The target was thymidylate kinase from the Bacteroidota/Chlorobiota group: MFISFEGIDFSGKTTQVQLLAKYLINKGFRVITLREPGGTEISEKIRQILLEPKNELTSITELFLFEAARSDVVRKVIKPNLEQGNVVICDRFWDSTIAYQGYGRQIPIDFIEKCNFFASDGLEPDITFLLDIDIEILKQRAKTNIFDRIESEGIEFLKRVANGFRVLAKQYNERILVIDGSNTIEDIHKKVVEIIENRLKGRDE

The starting binder was a nanobody, numbered sequentially along its chain: QVQLVESGGGLVQAGGSLRLSCAASGSISSANNIGWYRQAPGKQRELVAAITSFDVIAYADSVKGRFTLSRDNAKNTVYLQMNSLKPEDTAVYYCNVNTYGDYWGQGTQVTVSS

Backbone model:
Amino acid sequence: MFISFEGIDFSGKTTQVQLLAKYLINKGFRVITLREPGGTEISEKIRQILLEPKNELTSITELFLFEAARSDVVRKVIKPNLEQGNVVICDRFWDSTIAYQGYGRQIPIDFIEKCNFFASDGLEPDITFLLDIDIEILKQRAKTNIFDRIESEGIEFLKRVANGFRVLAKQYNERILVIDGSNTIEDIHKKVVEIIENRLKGRDE
Amino acid sequence: QVQLVESGGGLVQAGGSLRLSCAASGSISSANNIGWYRQAPGKQRELVAAITSFDVIAYADSVKGRFTLSRDNAKNTVYLQMNSLKPEDTAVYYCNVNTYGDYWGQGTQVTVSS
Repeated sequence: MFISFEGIDFSGKTTQVQLLAKYLINKGFRVITLREPGGTEISEKIRQILLEPKNELTSITELFLFEAARSDVVRKVIKPNLEQGNVVICDRFWDSTIAYQGYGRQIPIDFIEKCNFFASDGLEPDITFLLDIDIEILKQRAKTNIFDRIESEGIEFLKRVANGFRVLAKQYNERILVIDGSNTIEDIHKKVVEIIENRLKGRDE
Repeated sequence: QVQLVESGGGLVQAGGSLRLSCAASGSISSANNIGWYRQAPGKQRELVAAITSFDVIAYADSVKGRFTLSRDNAKNTVYLQMNSLKPEDTAVYYCNVNTYGDYWGQGTQVTVSS
């Protein structure tokens, strides 16, 4: 099972990945957790280039680096682990690229979709949890954190990204499940577990 | 490419303790998953404990509170401290590292006598 978590920066995705991974490991599943960009030696080097605040990247260079990192981790880690029957949980995947590079940077969406399919070798998440949270709450959380190059963008950029995620959730409503990110950590986790348990029961049938 | 060698297994009385070590021939700091598994005769291999790439440590319910998984990235070594051992913990214990491949050790026997 391939699971992704999506949302604006500081929406609590990392905490929810950790909680779900712990839950599934306790249930006896072999679980691989990843963050994009990252998850291979090459993808971690690409991450350093993408997130370094001092780097000046064109929008198209940024896109190609995200897609290159995705290409490497999909082929080396994600697909092999899924073929072994392992659960893979990814903190961001191809929906982030559409939201940030498409809606945020205003690169044509259809171009990014083609890049995503090629980079992912046709792999799609089985389920995506979108942590949807009010921009004002995210701004307050952001005041207490060190920013990477993309996180340093202004409010209008983040509004476009948030809109991009909401458009994706409407378009792919069977795969992308919206969760109210303003709920408590425990309540969000309970909802995530409930959904995953129902999906696992369906696979056993 | 990555070789794993387990050590620290042996015979111990119920209630006793053992510390398993797993030495890796290469870096484990970027591993996607690091874990210990065990297999009793005639049973399937089962997860004992794992560390994820997010540094989440999780344990099988049967060993929670008794076993502690840790790692030393500088020494490329993974440890399993096993306390309050029971006869049902008797098994071959395997170290596993998942990175850009899936690597297993040869196993170390743990036998807990009543």

All structures and outcomes here were computed predictions, not measurements of binding.

The first mutant carried S53N in the binder's CDR2, where serine hydrogen-bonded to both the backbone and side chain of target T33. It ranked worse, and the starting sequence remained the working design. No reliable binding arrangement emerged, leaving the cause uncertain.

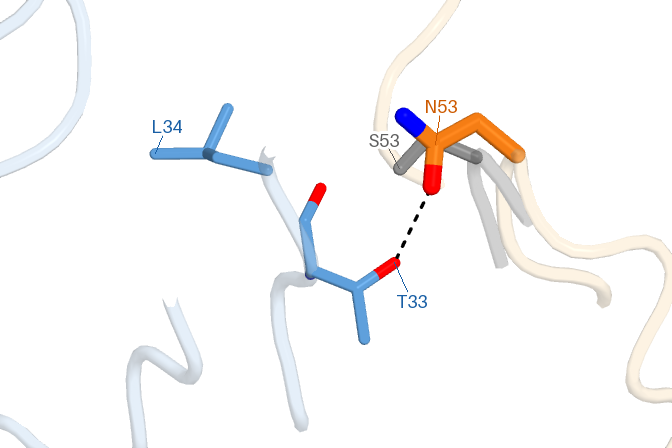
S53N is shown beside target T33 and L34, with the old side chain gray, the new one orange and target residues blue. Dashes in these pictures mark polar contacts in a single prediction; a bond that most other predictions lack is treated as absent in the text.

Y100G removed a CDR3 tyrosine that lay against target T40 and E41 and hydrogen-bonded to the E41 backbone. The edit was predicted to be tolerated, with no gain, and was not kept. Glycine only grazed target K76 and V77, suggesting that the tyrosine's contacts were dispensable.

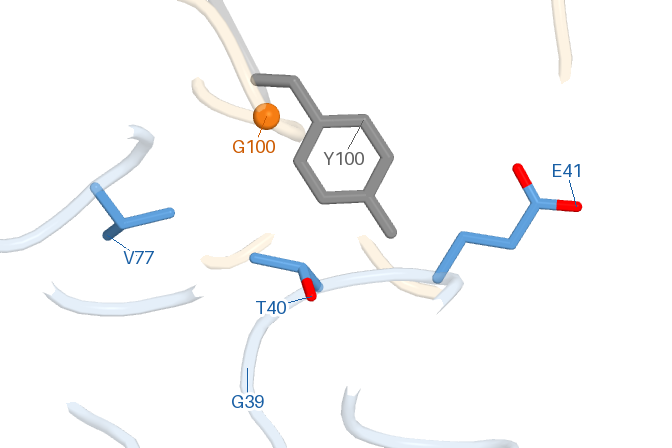
Y100G is shown with target G39, T40, E41 and V77.

A50W, F54E and A58W changed CDR2 together. Both alanines touched target I25, and A58 also met target K22, while F54 nestled among target T14, V17, Q18, T33, L34, R35 and D91. The mutant came out behind in the prediction and could not be placed confidently. Crowding by the tryptophans or a new negative charge near target D91 may have been responsible.

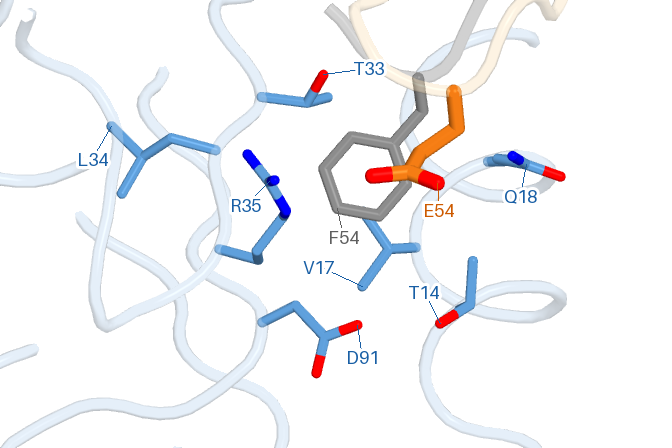
F54E is shown among target T14, V17, Q18, R35 and D91.

N32Y, T52F and N98E came next. Both asparagines contacted target I32, N98 also hydrogen-bonded to target N81, and T52 rested on target T33. The predicted effect was negative. With no dependable model of the complex, crowding by the rings could not be distinguished from a cost of the added charge.

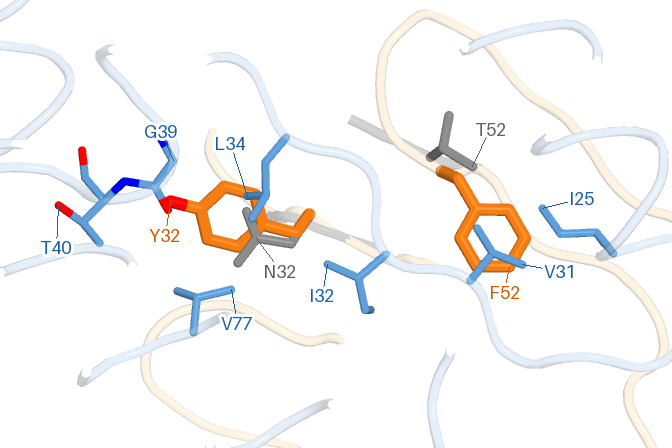
N32Y and T52F are overlaid on the earlier design's pose near target V31, I32 and L34.

Another mutant combined V56F, Y59F and Y100R. The valine touched target Q18 and K22, Y59 brushed target N26, and Y100 met target T40 and E41. The combination was predicted to be damaging, and its placement was uncertain. Phenylalanine may have been too large against the target helix, but no edit was isolated.

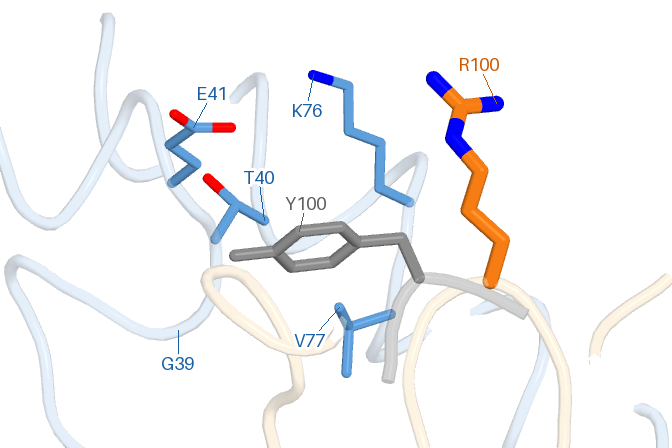
Y100R is shown near target T40, E41, K76 and V77.

T52V, F54M and Y100F altered two binder residues touching target T33 and the tyrosine bonded to target E41. This mutant ranked worse and gave no trustworthy contacts. Losing two hydroxyl groups or exchanging a rigid ring for flexible methionine could have contributed.

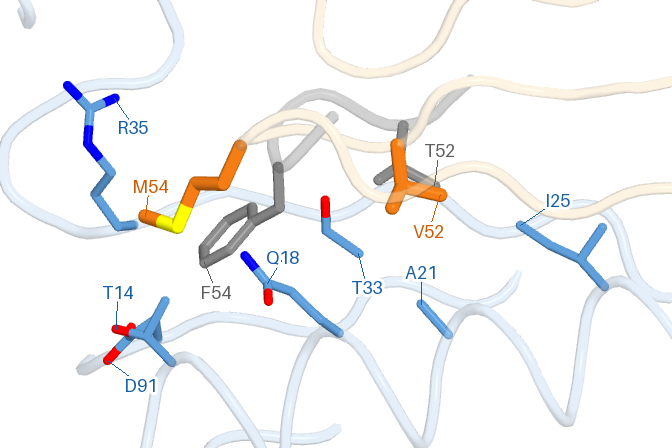
F54M and T52V are shown with target Q18, I25, T33 and R35.

S53E replaced the serine bonded to target T33 with glutamate. The predicted effect was negative, with no convincing docked arrangement. A long, charged side chain may have been ill suited to close hydrogen bonding along this target strand.

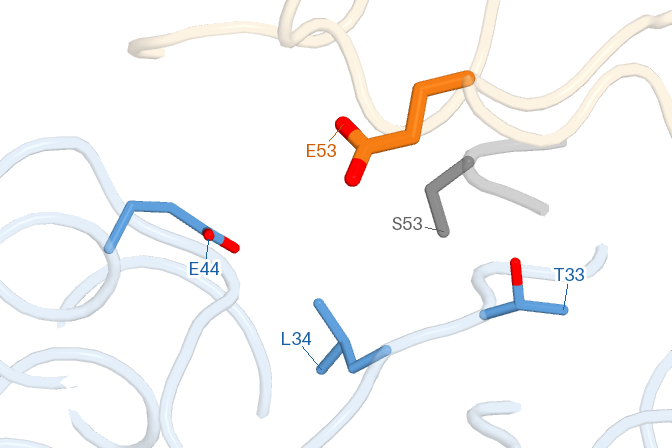
S53E is overlaid on the earlier design's pose near target T33, L34 and E44.

F54V put a small, branched side chain in place of the ring between target V17 and the T33–R35 strand. It came out behind in the prediction. The interface was unresolved, though valine may have been too short to pack usefully there.

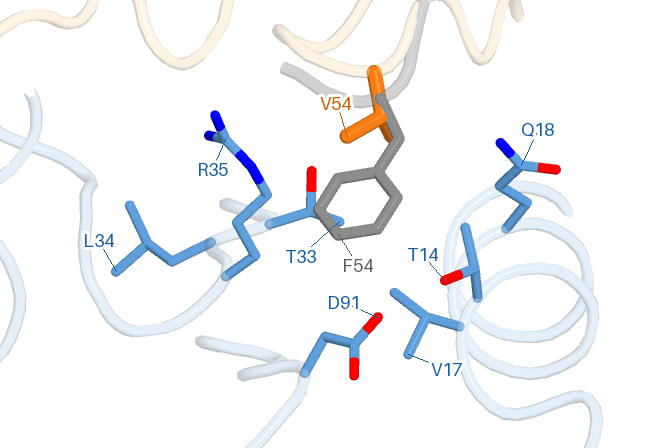
F54V is shown among target V17, Q18, T33, L34 and R35.

I57Y changed a CDR2 residue that only skimmed target K22. The edit was predicted to be damaging, and the binder had no reliable placement. So marginal an original contact did not explain the result.

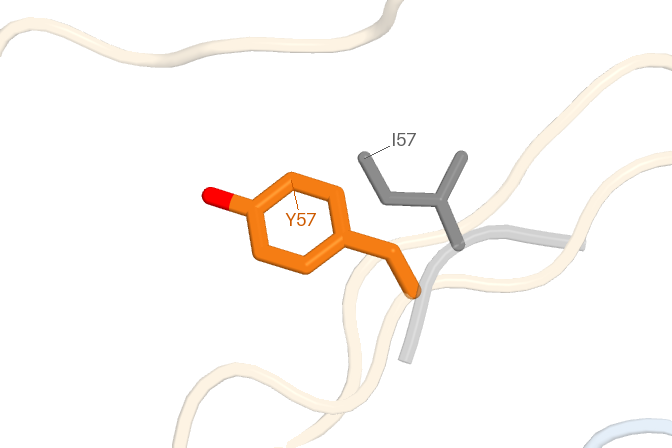
I57Y is shown with no target residue close enough to draw.

N33D, T52S and D102Y spanned all three CDRs. N33 hydrogen-bonded to the backbone of target V31 and touched target I32, T52 met target T33, and D102 formed a salt bridge with target R30. The mutant ranked worse, without a credible complex. Removing the arginine's charged partner was one plausible cause among the three edits.

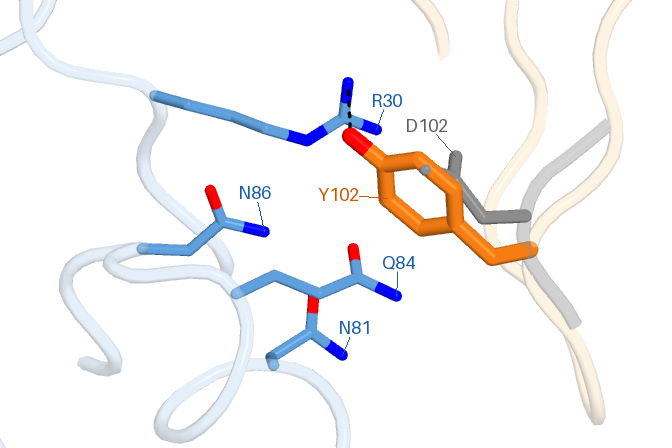
D102Y is shown with target R30, N81, Q84 and N86.

F54L exchanged the ring, whose target contacts included T14, V17, R35 and D91, for leucine. It was predicted to be advantageous and became the working design. Leucine lay against target V17 and T33 and retained a hydrogen bond from its own backbone to target Q18. Its contacts were less extensive, suggesting that the fit of a medium-sized aliphatic side chain mattered more than broad coverage.

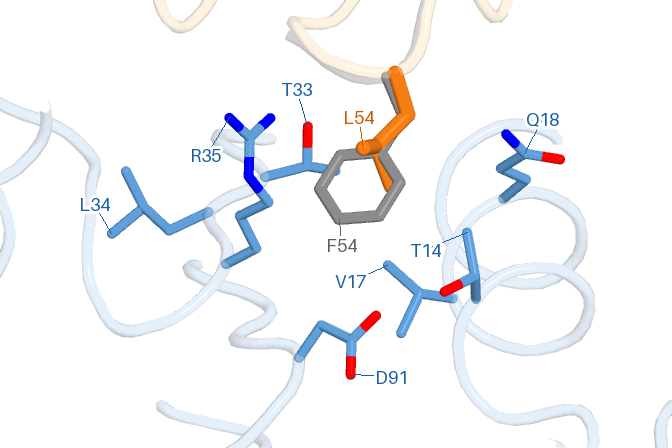
F54L is shown among target T14, V17, Q18, T33 and D91.

N32V made the CDR1 residue resting on target I32 nonpolar. The ranking was essentially unchanged, so the working design kept asparagine. Valine touched target I32 and V77, and the backbone of binder L54 gained a hydrogen bond to target T33, but these additions apparently brought no net benefit.

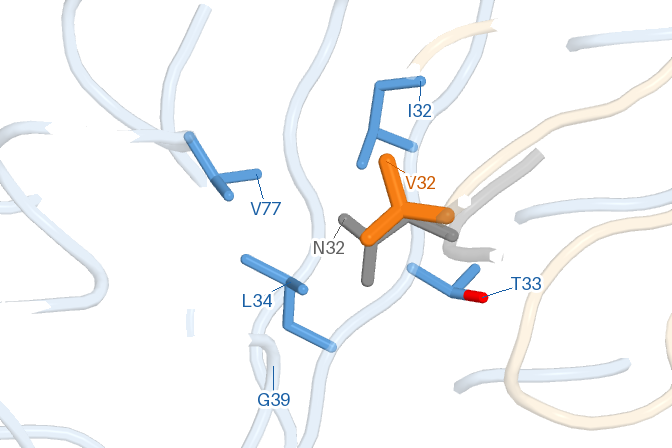
N32V is shown beside target I32, T33 and V77.

A58G removed a CDR2 methyl group that pressed against target I25. The mutant came out far ahead in the prediction and became the working design. Glycine made only glancing contact with target I25 and N26. Elsewhere, however, binder N32 reached target V77, framework L47 reached target G28, and the binder's L54 backbone hydrogen-bonded to target T33. Less bulk or greater backbone freedom probably let the nanobody settle more favorably against the surface.

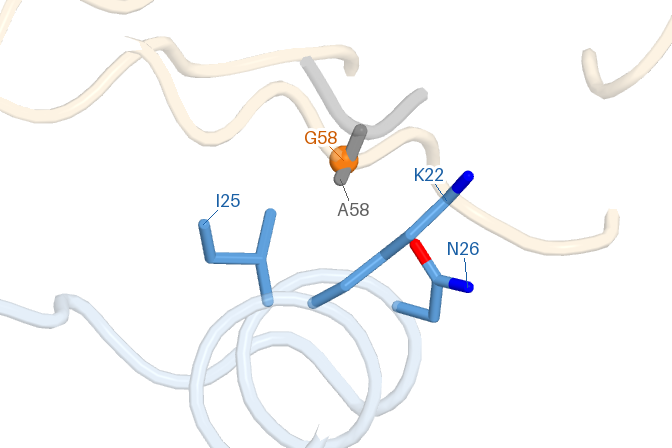
A58G is shown beside target K22, I25 and N26.

N33Y, L54Y and D102E followed. In the working design, N33 bonded to the backbone of target V31, L54 contacted target T33 and L34, and D102 paired with target R30. The predicted effect was strongly negative. Y33 leaned on target R30 and I32 without the backbone bond, Y54 extended to target T14, V17 and Q18 and hydrogen-bonded to target D91, and E102 preserved the salt bridge. The lost bond or the return of a ring at position 54 may have outweighed the new contacts.

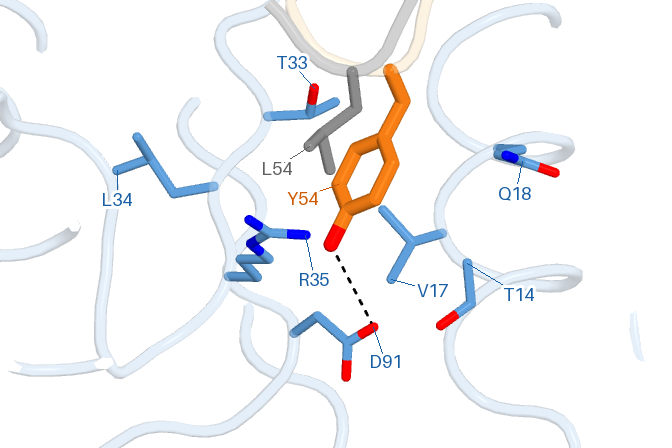
L54Y is shown among target T14, V17, Q18, T33 and D91.

S53N, N98Y and Y100G were then combined. S53 bonded to the backbone of target T33, N98 bonded to target N81, and Y100 contacted target T40, E41, K76 and V77. The mutant ranked better, and all three edits entered the working design. N53 kept the backbone bond, while G100 had no persistent contact. Y98 lay against target R30, N81 and Q84 and hydrogen-bonded to the backbone of target P80, and binder N32 now bonded to target N81. Tyrosine's broad ring and hydroxyl plausibly suited this polar patch, but N98Y was never tested alone. S53N had ranked worse by itself, so its effect either depended on context or was outweighed here.

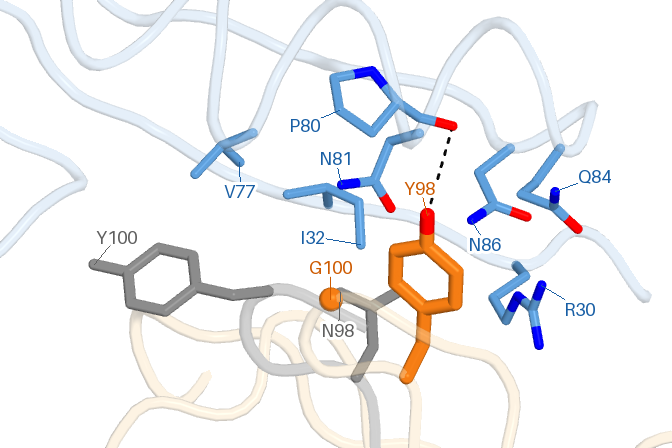
N98Y and Y100G are shown with target R30, P80, N81 and Q84.

L54F restored phenylalanine where leucine now touched target T33, L34 and R35. It came out behind in the prediction. The ring kept those contacts and added target T14, V17 and Q18, but binder N32 lost its bond to target N81 and binder T52 lost contact with target V31. The larger side chain may have shifted the binder at the expense of other interactions.

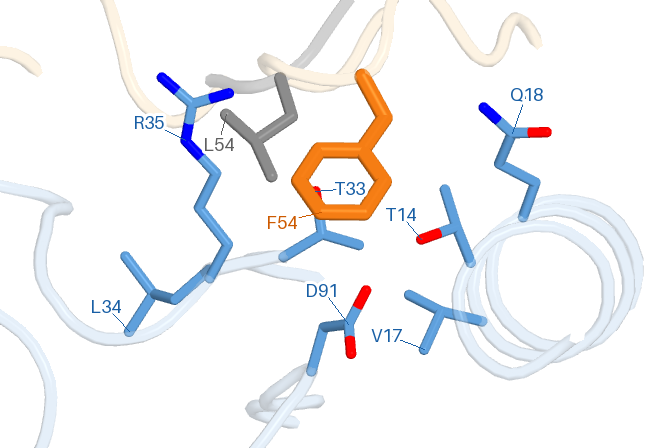
L54F is shown among target T14, V17, Q18, T33, L34 and R35.

N33M replaced the asparagine that touched target R30 and hydrogen-bonded to the backbone of target V31. The edit was predicted to be damaging. Methionine kept the R30 contact but lost the bond, while binder N96 lost its bond to target R30 and binder L47 left target I25. The small amide probably helped align the binder with the target strand.

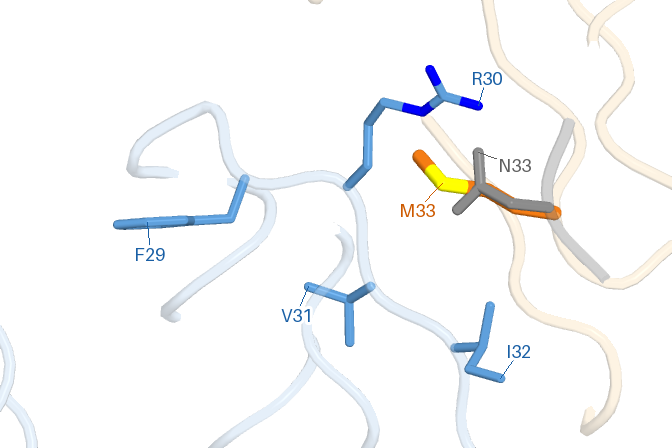
N33M is shown beside target F29, R30, V31 and I32.

The best design carried S53N, F54L, A58G, N98Y and Y100G, had a confidently predicted interface and ranked far better than the start: QVQLVESGGGLVQAGGSLRLSCAASGSISSANNIGWYRQAPGKQRELVAAITNLDVIGYADSVKGRFTLSRDNAKNTVYLQMNSLKPEDTAVYYCNVYTGGDYWGQGTQVTVSS

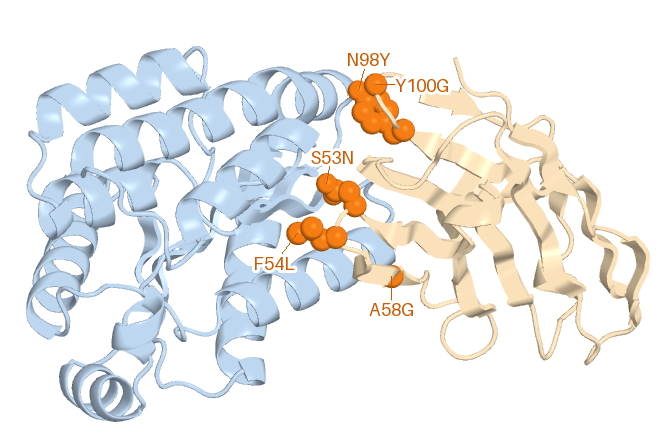
The final complex is shown with the target pale blue, the binder pale orange and side chains that differ from the start as orange spheres.

Overall, the predictions favored a binder that gripped the target's R30–R35 stretch with polar groups. Binder N33 and N53 bonded to the backbone of target V31 and T33, T52 also bonded to target T33, and N96 and the acidic D102 engaged target R30. Nonpolar L47, A50 and V56 of the binder covered the target helix from Q18 to I25, with binder Y59 and D61 bonding to target N26.

The clearest preferences were for glycine at binder position 58 and for leucine at 54, over both phenylalanine and valine. Tyrosine at 98 was favored as part of a combination, position 100 needed no side chain, and position 32 accepted asparagine or valine. The predictions disfavored replacing the amide at 33, glutamate at 53 and tyrosine at 57, and they cautioned against adding bulk in CDR2, even where it brought extra contacts.